The target is NPC intracellular cholesterol transporter 2-like, from Mya arenaria.

Target sequence: MASFHAFLFVSFMWSISALVLHQHNSCGGTFGVGGFLRSIELVPCDKEPCAVYPGHTYNATISFTSQISSLLVTETFDVKLGDFPVWEVFPIVPPNPCVRGLQCPILAGTTYTYNASVTTPTDATETLNVTGRLALRGDRGDKILCLEFPLILNDPARDPNTILG

Starting minibinder sequence: MKKKFTKEDLKLFKIFLRMSFKKYADNPEKFKEKLKIVIENLNVDDKEKQKLFEYALKQYEKYQKEYKKKLEEENQ

A model of the two together, with the target as the first chain:
């Protein structure tokens, strides 16, 4: 009697996907680049470019190796609209990765894994290819990590409100 | 030097404006500062830059009126 409903519930839960991103570029310079990316995984996301929708929360798990030591770390995320030459900052909550599982102070030669979460604004309605940029900086402003990756805003083919499958 | 400001560029500019209206709703001076920086980076002549700046300010003023009405309704 209840087994039919349990089967449907389990199937629905498995529709949420996490994806390790492979389409990314470093935006750090060669001097003083204080680290390199090991991996970045986004959830929910089932193919690149990841689709994002208004009023949704997206989580990233980032692993990187630092080549500098730093007492504190500052994290930023911004988005570039198509080829338009402007980056718009999107708040990360909380903004300090040291309180989100990044073990600060960070040490040169050590690999770290930490999490970031972004909630999208509720009023974006256009389908648009964008570039996301995630950066970490040390307490002297040196880049530890800088990566860019493609996203698509409001892809109608993958909208969770309209997907029949 | 050959990059022309297209209809697609105008669409992206309008999307940028909508995001910026909300971000700077309570700070018109920062909106104007950001707007000047953005327009200065566009590859268009000074006449078109002036048109885009005036357009953006007009749209910002419309947003400001609607935003203030919404705040007054929420405080009732």

All structures and effects described here come from computation, and none has been measured in an experiment.

Problem: How does the binder mutant F13L/R18P/K22L, written F13→L/R18→P/K22→L, compare with the start?

Solution: It is predicted to be damaging, so the start remains the running best. Neither design has a reliable placement on the target, leaving no contacts to compare. All three sites lie in helix 1, which proline might disrupt.

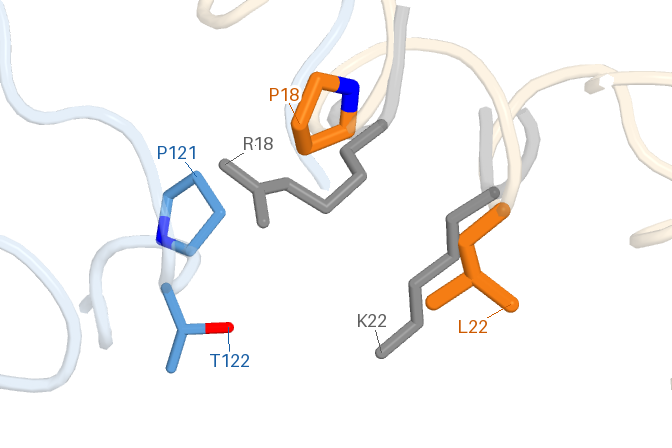
R18→P and K22→L near target P121 and T122, with the old binder laid onto the new pose, old side chains gray, new ones orange and target residues blue. Only one of the repeated predictions is pictured each time, with dashes for its possible hydrogen bonds; the text follows the consensus of the predictions, so the two can differ.

Problem: What does I15→V/S20→L/V38→T do?

Solution: This mutant is also predicted to be damaging and is dropped. It trims one side chain and enlarges another in helix 1, and adds a hydroxyl in helix 2. The binding mode remains uncertain, so contacts offer no explanation.

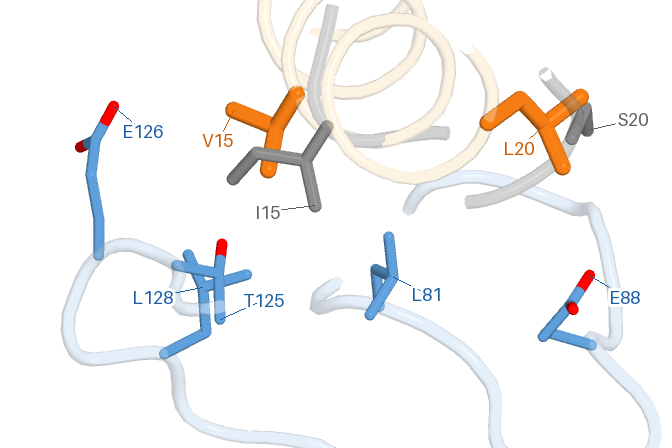
I15→V and S20→L with target L81, E88, T125, E126 and L128.

Problem: What is the effect of F16→Y/K22→R/L42→F?

Solution: These substitutions are predicted to be tolerated, without gain. Each broadly preserves its side chain's aromatic, positive or hydrophobic character. No dependable interface emerges, and the start stays the running best.

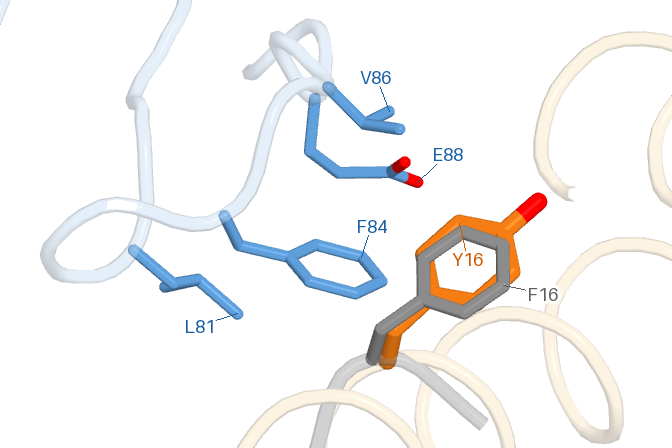
F16→Y with target L81, F84, V86 and E88.

Problem: How does F16→W/K22→R/K34→R fare?

Solution: It is predicted to be advantageous and becomes the running best, now with a well-defined placement. In binder helix 1, W16 rests against target F84 and E88 and hydrogen-bonds to E88, while R22 forms a salt bridge with target D123. From helix 2, R34 pairs with target E88 and hydrogen-bonds to the backbone of target W87.

Tryptophan offers both a broad ring and a hydrogen-bond donor, which plausibly suits this mixed hydrophobic and acidic surface. K22→R brought no gain in the previous combination, but no substitution here is tested alone.

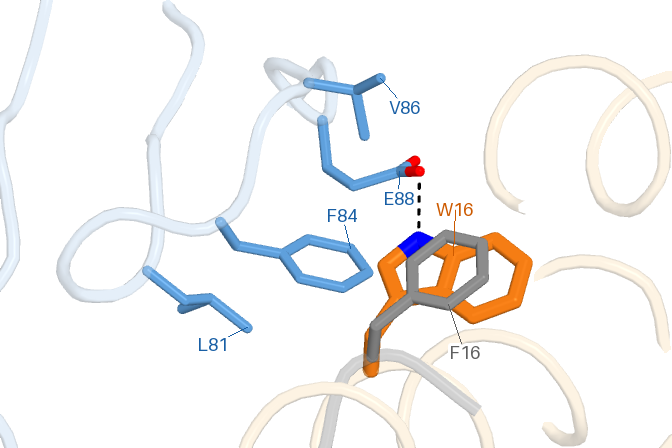
F16→W with target L81, F84, V86 and E88.

Problem: What follows from S20→V/K23→N in helix 1?

Solution: The pair is predicted to be advantageous and is carried forward. Binder S20 had no lasting contact, whereas V20 lies against target E88. K23 had a salt bridge with target E88 and a hydrogen bond to the target's V89 backbone, but N23 only grazes them.

Elsewhere, binder M19 gains contact with target V79 and E88, and R22 with target P121. Binder D9 no longer sits close to the like charge of target D83, though R18 loses its salt bridge with target E126. Closer packing may outweigh the lost ion pairs.

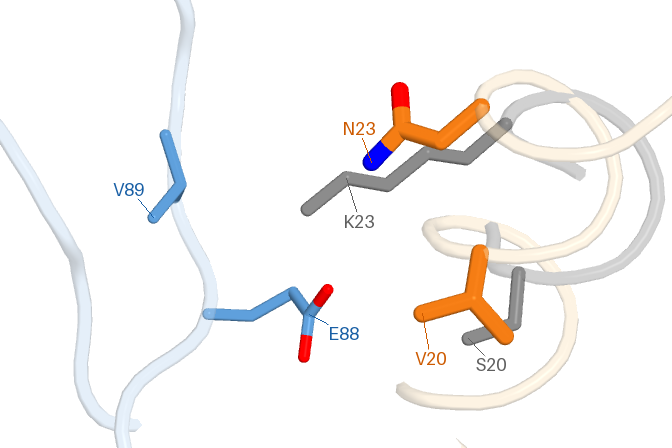
S20→V and K23→N with target E88 and V89.

Problem: What happens with R22→Q/V38→A?

Solution: The prediction is that it is severely damaging, and it is discarded. Binder R22 lay against target P121 and paired with D123, while binder V38 covered target F84 and V86. The mutant has no reliable placement. Glutamine lacks the charge and alanine the bulk, so either loss could be responsible.

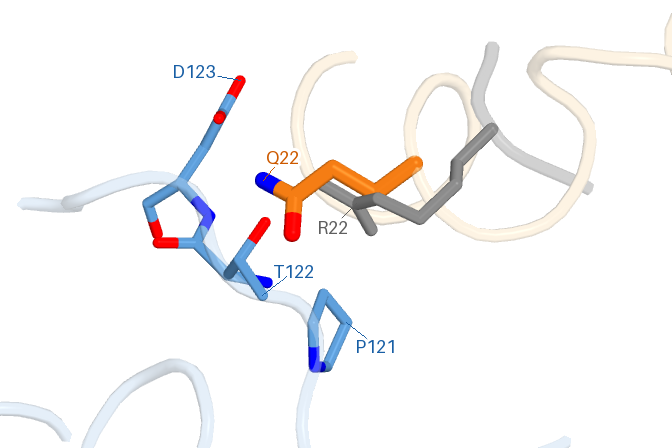
R22→Q with target P121, T122 and D123.

Problem: How does the binder respond to F13→M/R18→H/N23→V?

Solution: This too is predicted to be severely damaging, leaving the running best unchanged. Binder F13 touched target F84, while R18 only brushed the target's D123–E126 stretch and N23 its E88 and V89. The binding mode becomes uncertain, and these mostly light contacts do not reveal why.

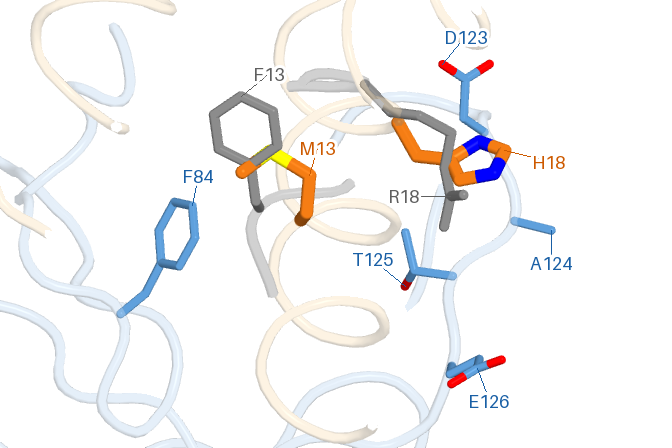
R18→H and F13→M with target F84 and residues D123 to E126.

Problem: What does K3→L/N41→I/E72→K change?

Solution: It is predicted to be advantageous and becomes the running best. In binder helix 2, N41 touched target V86, whereas I41 meets target P85, whose nonpolar ring should suit isoleucine. Binder positions 3 and 72 make no sustained target contact before or after. I41 is the most visible explanation, but the other two may contribute.

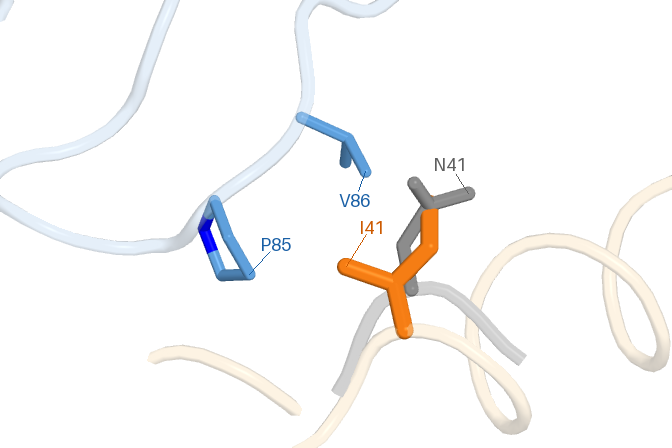
N41→I with target P85 and V86.

Problem: What is the result of K11→R/L42→F?

Solution: The mutant is predicted to be damaging and is not kept. Binder K11 lay against target E126, and R11 forms a salt bridge with it. In the loop after helix 2, F42 touches target F84 and P85 just as L42 did. These contacts do not explain the decline, but they show that an added salt bridge need not improve a design.

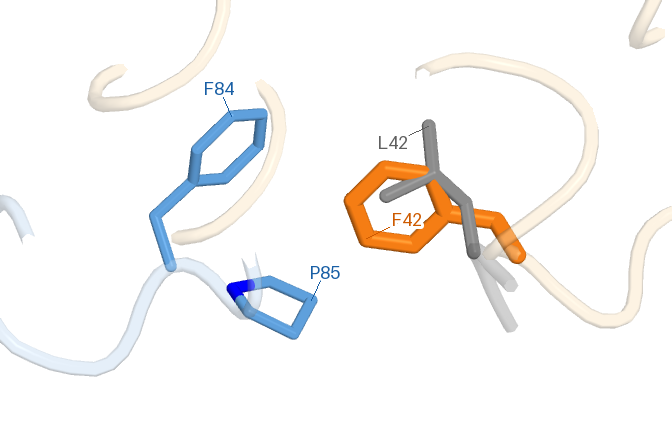
L42→F with target F84 and P85.

Problem: How does L12→F/R34→K/I41→R perform?

Solution: It is predicted to be severely damaging and is dropped, having lost any dependable placement. Binder L12 nestled among target L81, F84 and L128, where phenylalanine may be too bulky. Lysine may not reproduce the bonds from R34 to target E88 and the W87 backbone, and R41 puts a charge where isoleucine met target P85. Any of these could matter.

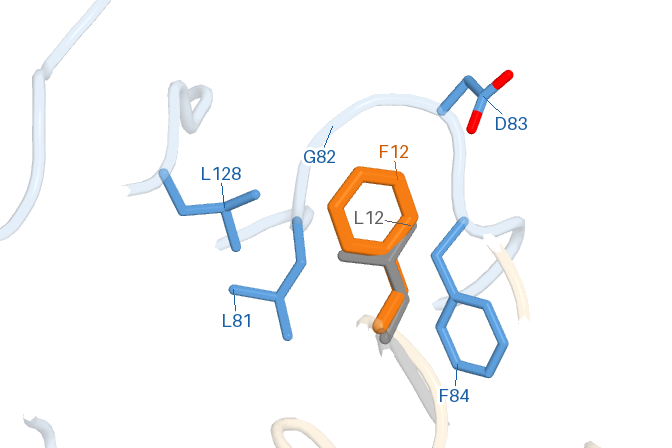
L12→F with target L81, G82, D83, F84 and L128.

Problem: What comes of R18→K/Q64→S/L71→K?

Solution: The combination is predicted to be advantageous and is carried forward. Binder R18 had no persistent contact in the running best, whereas K18 forms a salt bridge with target E126 and a hydrogen bond to the target's D123 backbone. That suits this acidic loop, although the helix 3 substitutions, which make no steady contact, could help indirectly.

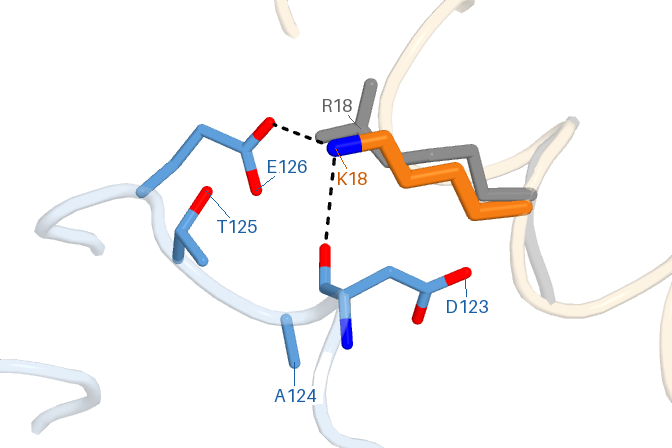
R18→K with target D123, A124, T125 and E126.

Problem: What is the effect of D9→F/F13→L/R34→A?

Solution: It is predicted to be severely damaging, so the running best stands. Binder D9 skimmed target F84 and F13 rested on it, but the mutant cannot be placed with confidence. Alanine cannot make the bonds from R34 to target E88 and the W87 backbone. Both mutants that remove R34 fare badly, which suggests a role for it, though each carries other changes.

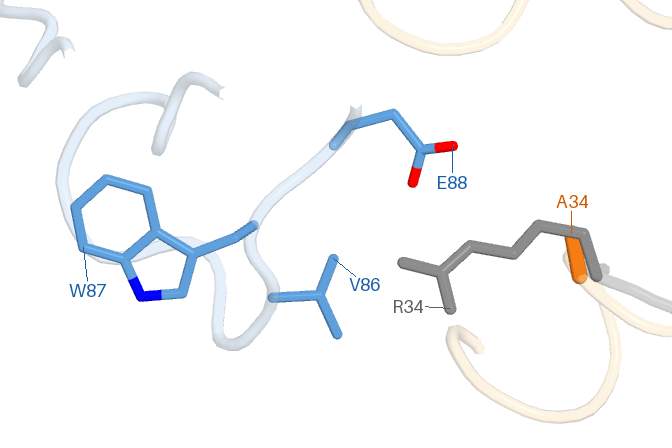
R34→A with target V86, W87 and E88, the mutant laid onto the earlier design's pose.

Problem: How does L12→V/F13→M/K18→R compare?

Solution: It is predicted to be tolerated but does not replace the running best. Binder V12 keeps the contacts with target L81, F84 and L128, M13 still touches F84, and R18 retains the bonds K18 made while also lying against target D123.

Binder K11, N23 and R34 gain contacts, but W16 loses target F84 and L42 loses both F84 and P85, so the changes may cancel. Methionine at 13 is evidently acceptable in this setting.

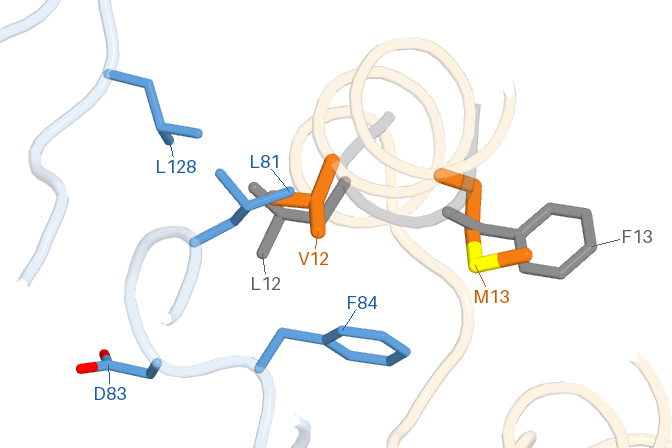
L12→V and F13→M with target L81, D83, F84 and L128.

Problem: What does F13→Y/K18→Q do?

Solution: This mutant is predicted to be advantageous and becomes the running best. Binder Y13 preserves the aromatic contact with target F84. Q18 gives up the salt bridge to target E126 and the backbone hydrogen bond to D123, which it now only grazes. The contacts do not account for the gain, but a positive charge at 18 appears dispensable.

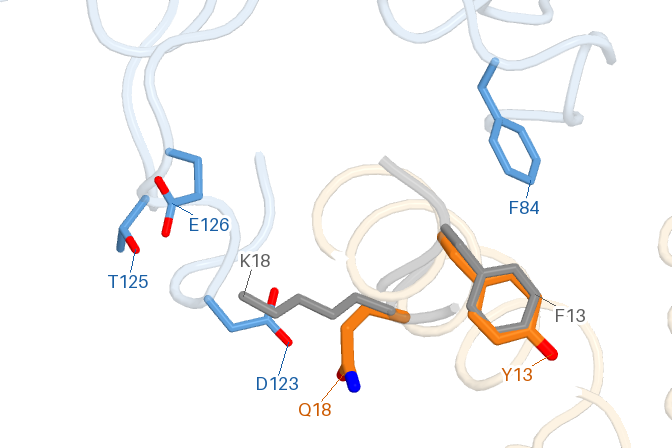
K18→Q and F13→Y with target F84, D123, T125 and E126.

Problem: What happens with K11→R/L42→F/V44→L?

Solution: It is predicted to be tolerated, and the running best is retained. Where binder K11 rested on target E126, R11 forms a salt bridge and also hydrogen-bonds to the target's T127 backbone. F42 keeps the contacts with target F84 and P85. Position 44 still makes no lasting contact, while binder L3 now reaches P85. The first two substitutions were damaging earlier, so V44→L or the changed background may offset their cost.

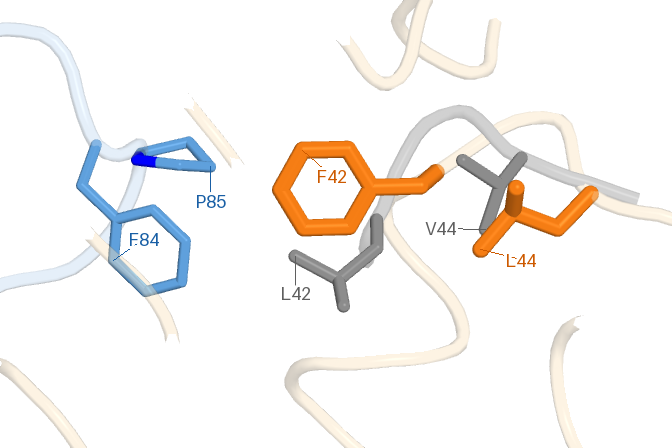
L42→F and V44→L with target F84 and P85.

Problem: How does N23→Y/L42→V fare?

Solution: The pair is predicted to be severely damaging and is discarded. In the running best, binder N23 hydrogen-bonds to the backbone of target V89, and L42 covers target F84 and P85. The mutant's placement is unreliable. Tyrosine may be too large for that backbone contact, or valine too short to reach the hydrophobic patch.

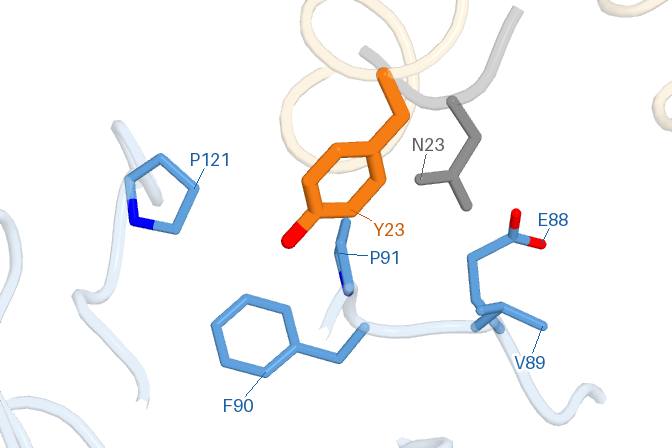
N23→Y with target E88, V89, F90, P91 and P121.

The overall best is the design reached with F13→Y/K18→Q. It is predicted to be far better than the start and has a confidently modelled interface.

Final sequence: MKLKFTKEDLKLYKIWLQMVFRNYADNPEKFKERLKIVIEILNVDDKEKQKLFEYALKQYEKYSKEYKKKKKEENQ

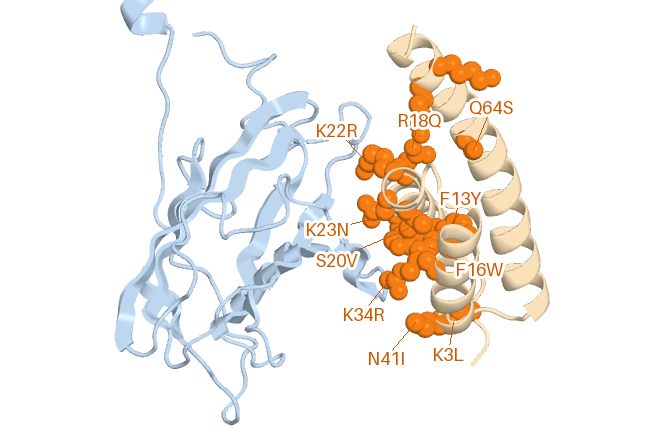
The final complex, with the target pale blue, the binder pale orange and side chains that differ from the start as orange spheres.

The predictions favor a binder that covers the target's hydrophobic surface around L81, F84, P85 and V86. Helix 1 supplies L12, Y13, I15, W16 and M19, the last extending to target V79 and F90, while V38, I41 and L42 complete the cover from helix 2 and the following loop. These positions suit nonpolar or aromatic side chains, with valine at 12 and methionine at 13 tolerated together.

The favored polar contacts center on target E88, which receives a hydrogen bond from binder W16 and a salt bridge from R34, with V20 alongside. Binder R22 pairs with target D123, and R34 and N23 bond to the target backbone at W87 and V89.

The predictions argue against removing either arginine, shrinking V38 or L42, enlarging L12, putting a charge at 41, or placing valine or tyrosine at 23, although each warning comes from combined substitutions. They show no consistent reward for adding a salt bridge to target E126.